# A helical minibinder on a VapC family toxin

The surface this binder covers is formed by several helices and adjoining loops of a type II toxin-antitoxin system VapC family toxin from a Lentisphaerota bacterium. It mixes leucines, methionines and other nonpolar residues with threonines and exposed backbone. The binder has 66 residues and lays its first two helices across it.

Target sequence: MKAAVGVDTCVVLRLLMGMPEDQATRATRFFSDCMRQGVAILVNDLIVAEVYHALLYYYDVPKAQALATLQAFLATPGVLCRGLAPAELAAYDGKGAGSVDRLIRADLLKQTDRLVSFDKDFCRLPGVRTL

Starting binder: MSPWERMVARALERFPRVLDSEASPAVLEFFSAQASAYVRNIRSSDDEELREAAEEFFDRAARLLQ

Predicted starting complex, target first:
Amino acid sequence: MKAAVGVDTCVVLRLLMGMPEDQATRATRFFSDCMRQGVAILVNDLIVAEVYHALLYYYDVPKAQALATLQAFLATPGVLCRGLAPAELAAYDGKGAGSVDRLIRADLLKQTDRLVSFDKDFCRLPGVRTL
Amino acid sequence: MSPWERMVARALERFPRVLDSEASPAVLEFFSAQASAYVRNIRSSDDEELREAAEEFFDRAARLLQ
Repeated sequence: MKAAVGVDTCVVLRLLMGMPEDQATRATRFFSDCMRQGVAILVNDLIVAEVYHALLYYYDVPKAQALATLQAFLATPGVLCRGLAPAELAAYDGKGAGSVDRLIRADLLKQTDRLVSFDKDFCRLPGVRTL
Repeated sequence: MSPWERMVARALERFPRVLDSEASPAVLEFFSAQASAYVRNIRSSDDEELREAAEEFFDRAARLLQ
């Protein structure tokens, strides 16, 4: 297995959003250098959730564009996420419960088959009941 | 310009700078994949110049891969 480097939420956001300009330029160069050297970019489900949330609520990127951007990022050669996000986001059409709720459900189902929630959309997902 | 359209515009300023005829295949593949997503997403934009610039960048990146 080739080497991997973990990046945090901000590094991903600088690449995707392109702001502030100095950090965005540095992040873009960093990703380029990693690809040239065969070093994979590693993220986890927590970073994916934070990036998605920031795109929607801090940067006001519309849900459809934010979801498509994240789906493409996770599918890009050289980007690795060894968690649940690649499959969950690839399957998500953007309707109903959001990406973070879907990740939460997938993670909890590893330990139990019973979930409860106050959220109407979340309760429409298999295994989730209204409290 | 919407936050999403500004996101694409800023990518078009940065991504070409790391692509040239000497860029490795892995670099070209990474930024071409990113460009593809931006092109797909910008197709609904009313900004024709931005759509065309994104298409040109994607086409350029694809040609460099071959």

All structures and binding outcomes here are computed by a model, not measured. Each variant is made from, and compared with, the template: the best design so far. Mutations are always in the binder.

## Met7Phe + Ala33Ile + Glu48Pro

This variant scores far below the template, the starting design, and has no reliable predicted placement. In the template, binder Met7 lies against target Leu16, Met17 and Thr69, and Ala33 against target Thr76. Larger or stiffer side chains may crowd these sites, while proline could disturb the third helix, away from the interface.

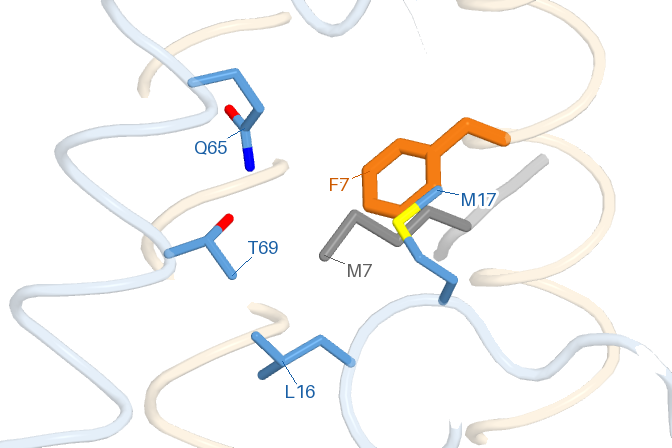
Met7Phe near target Leu16, Met17, Gln65 and Thr69, with the old side chain gray, the new one orange and target residues blue, as in all close-ups. Dashes in these pictures mark polar contacts in a single prediction; some don't hold up in repeat predictions, and the text doesn't count them.

## Phe15Ile + Ala33Pro

By the model, this pair is much less likely to bind, and its position on the target is uncertain. Binder Phe15 ordinarily meets target Leu15 and Thr28. Isoleucine has less reach, and proline at 33 removes a backbone hydrogen bond within the second helix; either could be responsible.

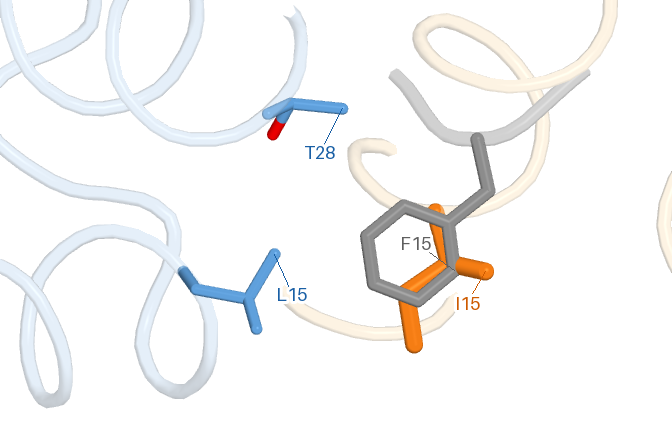
Phe15Ile beside target Leu15 and Thr28, with the variant overlaid on the earlier pose.

## Met7Ile + Arg14Glu

The variant falls far below the template, with no dependable bound structure. Binder Arg14 hydrogen-bonds to the target's Leu15 backbone and to Thr28. Glutamate is shorter and cannot donate to a backbone carbonyl, although the branched isoleucine may also fit poorly in Met7's place.

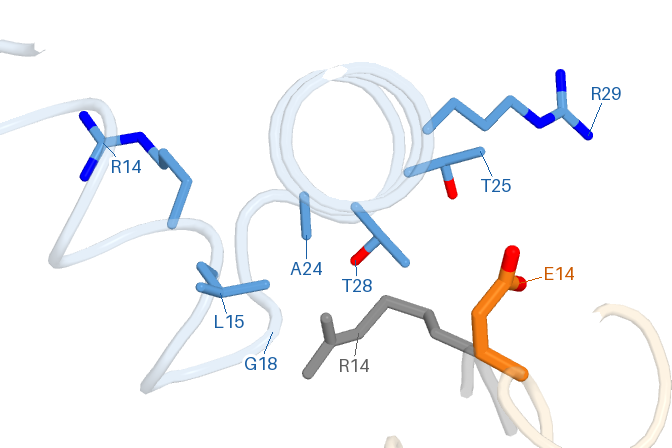
Arg14Glu near target Leu15, Gly18, Ala24 and Thr28.

## Ser24Asp + Ile42Leu + Ala62Glu

These mutations score well below the template. Binder Ser24, in a loop, only grazes target Met35 and Arg36, whereas Asp24 rests against Arg36. Binder Glu29 also gains contact with target Pro77, and positions 42 and 62 remain off the interface. The contacts do not explain the drop.

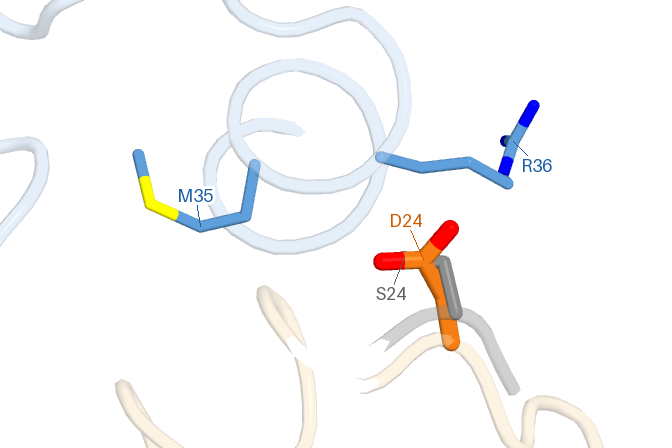
Ser24Asp beside target Met35 and Arg36.

## Met7Phe + Arg10Gln + Phe30Gln

Binding is far less likely, by the model, which cannot settle on a placement. Besides altering Met7, the variant shortens binder Arg10, which hydrogen-bonds to the target's Met17 backbone. It also puts a polar amide in place of Phe30, whose ring sits among target Leu15, Phe31, Met35, Thr76 and Val79, probably a poor match for that largely nonpolar patch.

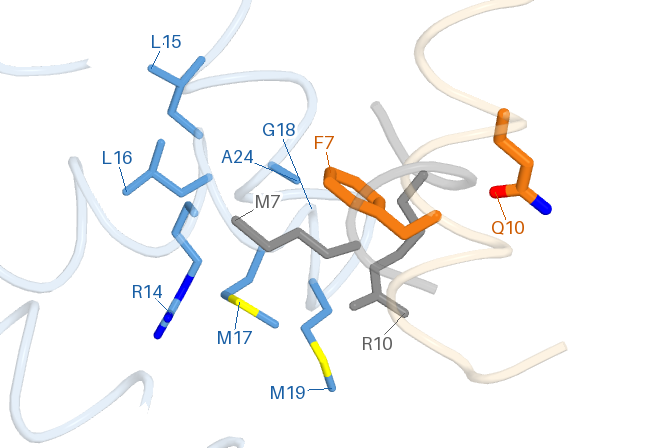
Met7Phe and Arg10Gln near target Leu16, Met17, Gly18 and Met19, overlaid on the earlier pose.

## Ser24Tyr + Asn41Thr

The pair scores far below the template and yields no trustworthy complex. Tyrosine adds bulk to the binder loop beside target Met35 and Arg36, while threonine shortens the side chain that touches target Gln65. Their effects cannot be separated.

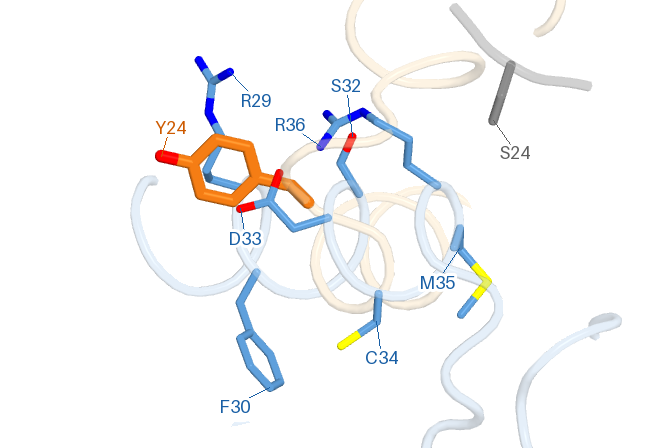
Ser24Tyr near target Ser32, Met35 and Arg36, overlaid on the earlier pose.

## Arg10Phe + Ala37Tyr

With these aromatic replacements the design is much less likely to bind, by the model, and its placement is unresolved. Phenylalanine cannot reproduce binder Arg10's hydrogen bond to the target's Met17 backbone. Binder Ala37 already brushes target Ala72, so there may be no room for tyrosine.

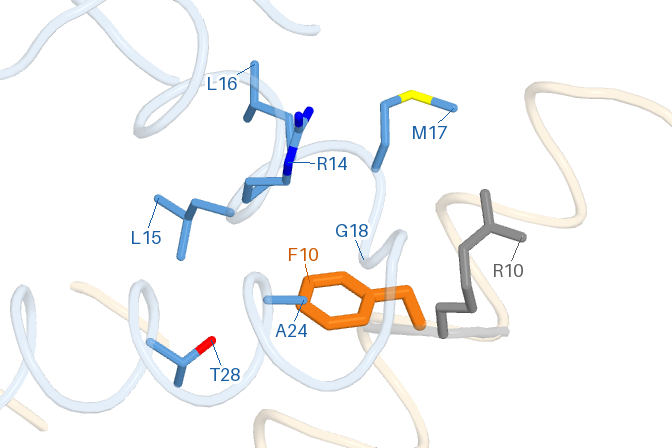
Arg10Phe near target Leu16, Met17 and Gly18.

## Met7Asn + Ser24Asn + Gln34Leu

This combination lands far below the template. Binder Asn7 keeps only target Met17 of methionine's partners, and Asn24 leans on target Arg36. Leu34 exchanges glutamine's hydrogen bond to target Thr76 for packing against target Leu15 and Leu16. Binder Pro3, Arg14 and Phe15 also lose contacts, suggesting a looser first helix, but no single mutation is isolated.

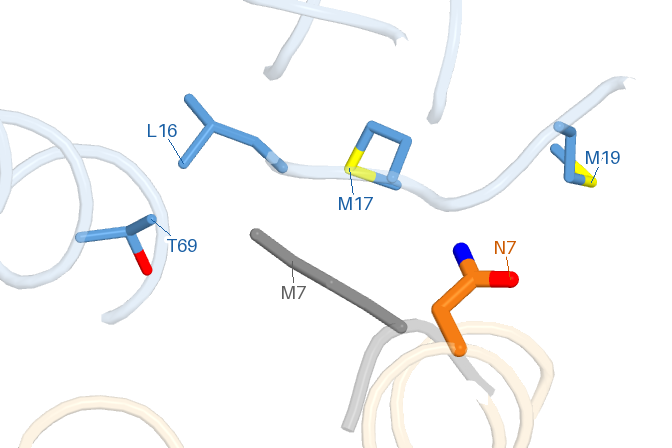
Met7Asn near target Leu16, Met17, Met19 and Thr69.

## Arg10Ser + Phe30Ala

The model rates this variant far less likely to bind. Binder Ser10 finds a hydrogen bond to the target's Gly18 backbone in place of arginine's to Met17. Ala30, however, reaches only target Met35, abandoning target Leu15, Phe31, Thr76 and Val79. That emptied patch is the more plausible cause.

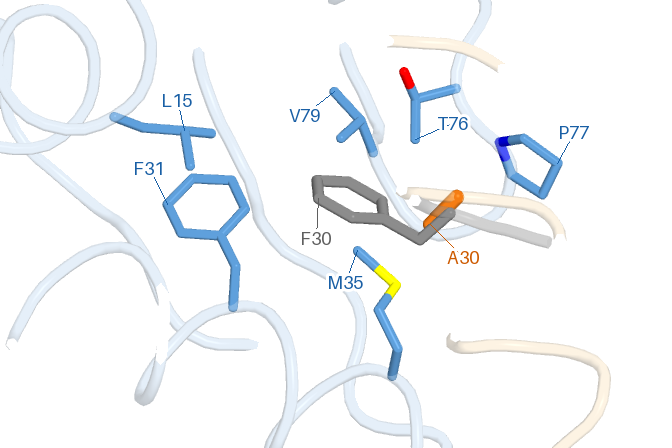
Phe30Ala among target Leu15, Phe31, Met35, Thr76 and Val79.

## Gln34Leu + Glu55Arg

This variant scores above the template and replaces it, so both mutations carry forward. Binder Leu34 gives up the hydrogen bond to target Thr76 and nestles against target Leu15, Leu16, Ala72 and Phe73. Binder Phe30 and Tyr38 gain packing, while Met7 and Phe15 lose some.

Position 55 has no lasting target contact before or after, so leucine's fit in nonpolar surroundings is the likelier explanation. The earlier Leu34 variant may have been pulled down by Asn7 or Asn24.

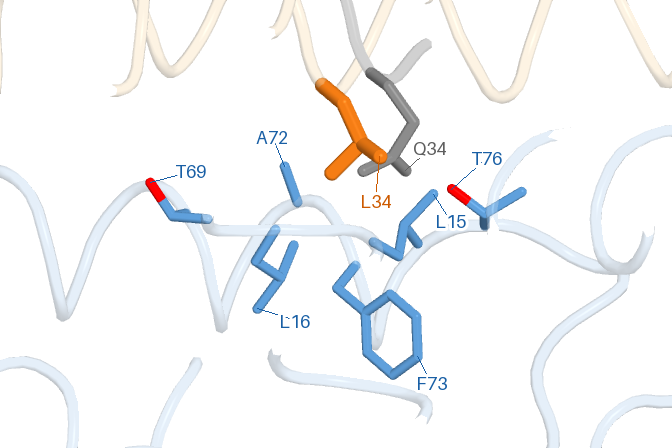
Gln34Leu among target Leu15, Leu16, Ala72, Phe73 and Thr76.

## Pro3Ser + Ala26Gln + Phe31Tyr

The variant scores below the new template. Binder Ser3 hydrogen-bonds to the backbone of target Tyr59 and Asp60, which proline only skimmed. Binder Tyr31 adds bonds to the target's Thr28 backbone and Ser32, and Gln26 still touches target Met35. Binder Tyr38 loses its packing on target Leu16. The added hydrogen bonds may not repay the cost of stripping water from polar groups.

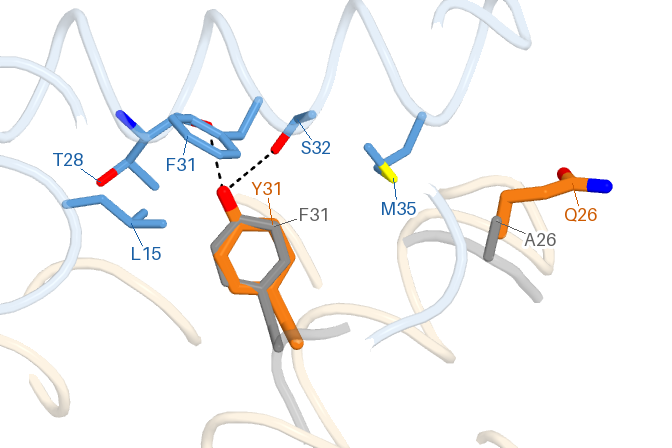
Phe31Tyr and Ala26Gln near target Thr28, Ser32 and Met35.

## Met7Phe + Ser24Asn

By the model, the pair is much less likely to bind. Binder Phe7 touches target Leu16 and Met17 instead of Met17 and Val61, and Asn24 meets target Arg36. Binder Glu22 gains a salt bridge to that arginine, but Arg10, Arg14 and Val18 all lose contacts. The ring may displace the first helix, though every earlier change at 24 also accompanies a large drop.

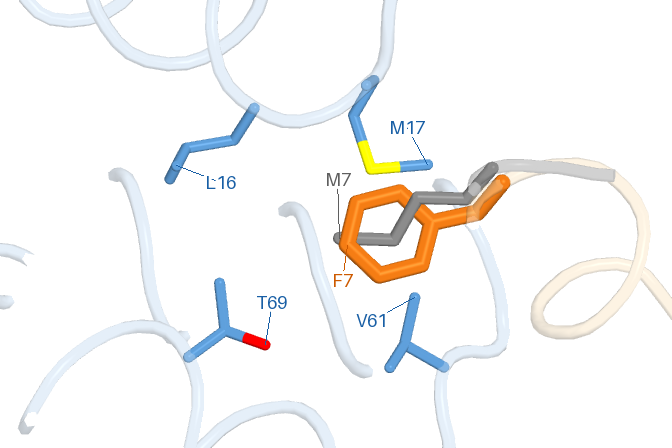
Met7Phe near target Leu16, Met17, Val61 and Thr69.

## Arg17Thr + Ala26Val

This variant scores about level with the template, which is kept. Binder position 17 stays peripheral, skimming target Arg29 instead of Thr25. Val26 touches target Met35 just as alanine does, so its extra bulk seems to find nothing more to cover.

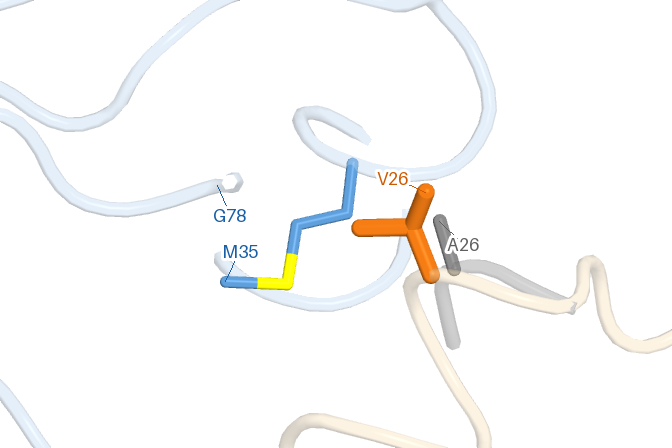
Ala26Val beside target Met35 and Gly78.

## Phe15Glu + Ala37Val

These mutations score far below the template, leaving no credible placement. Binder Phe15 now only brushes target Leu15 and Thr28, but its ring may support the binder's own fold in a way glutamate cannot. Valine may also crowd target Ala68, Thr69 and Ala72, all close to binder Ala37.

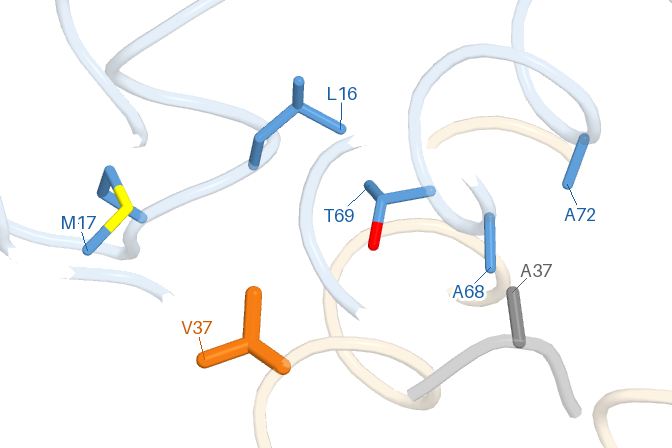
Ala37Val near target Ala68, Thr69 and Ala72, overlaid on the earlier pose.

## Phe15Pro + Glu29Lys + Ala37Leu

The design becomes far less likely to bind, by the model, and cannot be placed with confidence. Proline removes the binder's ring at 15 and may distort the first helix. Lysine reverses a charge beside target Pro77, and leucine again enlarges position 37, where space appears scarce.

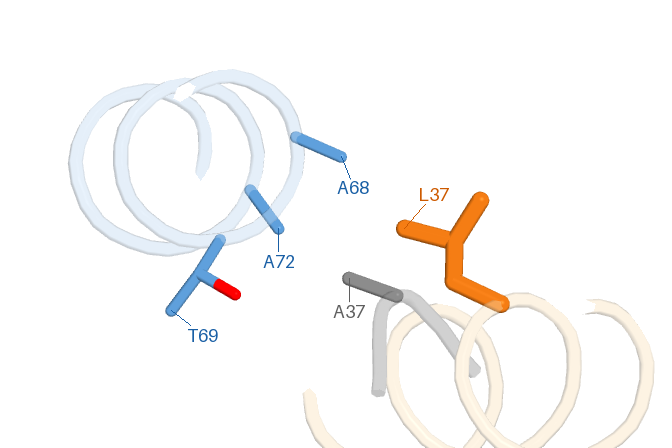
Ala37Leu near target Ala68, Thr69 and Ala72, overlaid on the earlier pose.

## Pro16Leu + Val18Arg + Ala26Glu

The variant is about as likely to bind as the template, by the model, and is not carried forward. Binder Arg18 keeps valine's contacts with target Thr28 and Ser32 but approaches the like-charged target Arg29. Glu26 still meets target Met35, and position 16 stays off the interface. Binder Arg10 loses its contacts while Arg14, Phe15 and Glu22 gain others, so the changes may cancel.

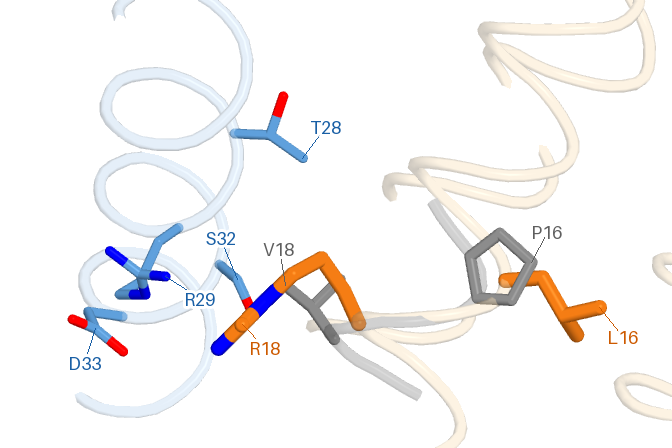
Val18Arg and Pro16Leu, with target Thr28, Arg29, Ser32 and Asp33.

## Phe15Arg + Phe30Tyr

The pair scores far below the template, with no reliable complex. Binder Phe30 is enclosed by target Leu15, Phe31, Met35, Phe73, Thr76 and Val79, where even an added hydroxyl might be unwelcome. Yet every replacement of binder Phe15 coincides with an uncertain placement, so arginine could equally be the cause.

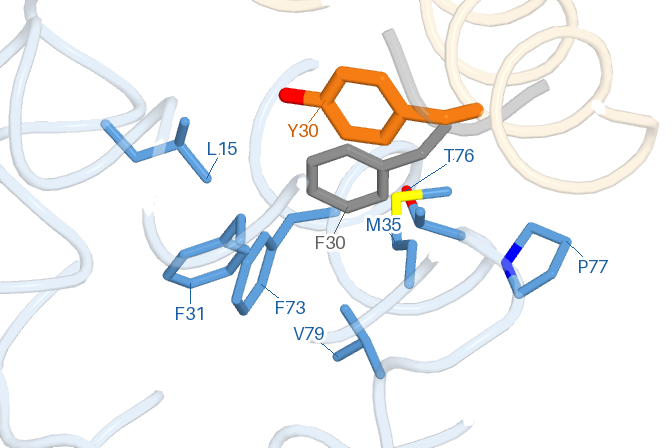
Phe30Tyr among target Leu15, Phe31, Met35, Phe73 and Val79, overlaid on the earlier pose.

## Val8Tyr + Ala11Ser + Asn41Ile

This variant is more likely to bind, by the model, and becomes the template. Binder Val8 and Ala11 have no lasting target contacts. In their place, Tyr8 reaches target Met17 and hydrogen-bonds to target Thr69, while Ser11 bonds to the target's Leu15 backbone. Ile41 lies against target Gln65, Ala68 and Thr69, where asparagine only grazed Gln65.

Binder Arg14 shifts its hydrogen bonding to the target's Gly18 backbone and Thr25, and Arg10 loses its bond to target Met17. All three mutations add contacts, so none can take sole credit.

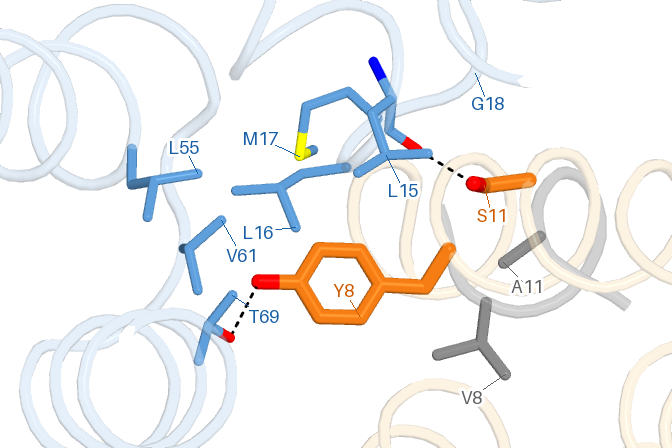
Val8Tyr and Ala11Ser near target Leu15, Met17 and Thr69.

## What this surface wants

The best design overall carries Val8Tyr + Ala11Ser + Gln34Leu + Asn41Ile + Glu55Arg. It scores above the starting binder, and its interface is predicted with confidence.

Final binder: MSPWERMYARSLERFPRVLDSEASPAVLEFFSALASAYVRIIRSSDDEELREAAREFFDRAARLLQ

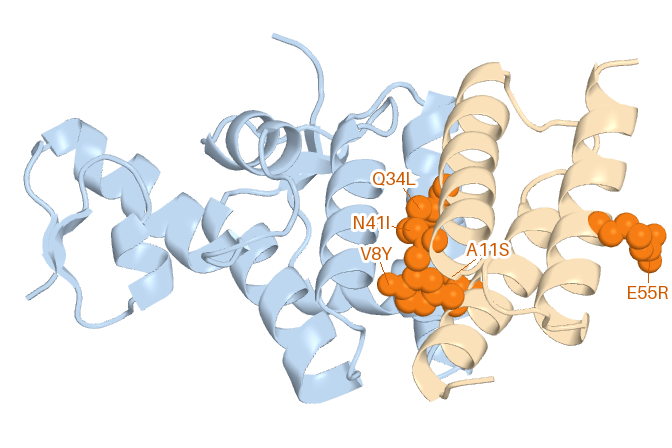
The final complex, with the target pale blue, the binder pale orange and side chains that differ from the start as orange spheres.

The predictions favor a nonpolar center on the binder's second helix: phenylalanine at 30 against target Leu15, Phe31 and Met35, and leucine at 34 against target Leu15 and Leu16. Binder Val27 and Phe31 extend this face toward target Ser32, and Ile41 toward target Gln65, Ala68 and Thr69.

On the first helix, they favor flexible methionine at 7 and tyrosine at 8 around target Met17, with Trp4 against target Val61 and Pro62. Hydrogen-bond donors line the target's exposed backbone: binder Ser11 at Leu15, Arg14 at Gly18 and, from the second helix, Tyr38 at Leu16.

The predictions argue against replacing binder Met7, Arg10, Arg14, Phe15, Ser24 or Phe30, enlarging Ala33 or Ala37, or introducing proline within a helix. These cautions all come from combined mutations, so individual blame is uncertain. Position 26 appears more tolerant, and extra hydrogen bonds or salt bridges do not by themselves ensure better predicted binding.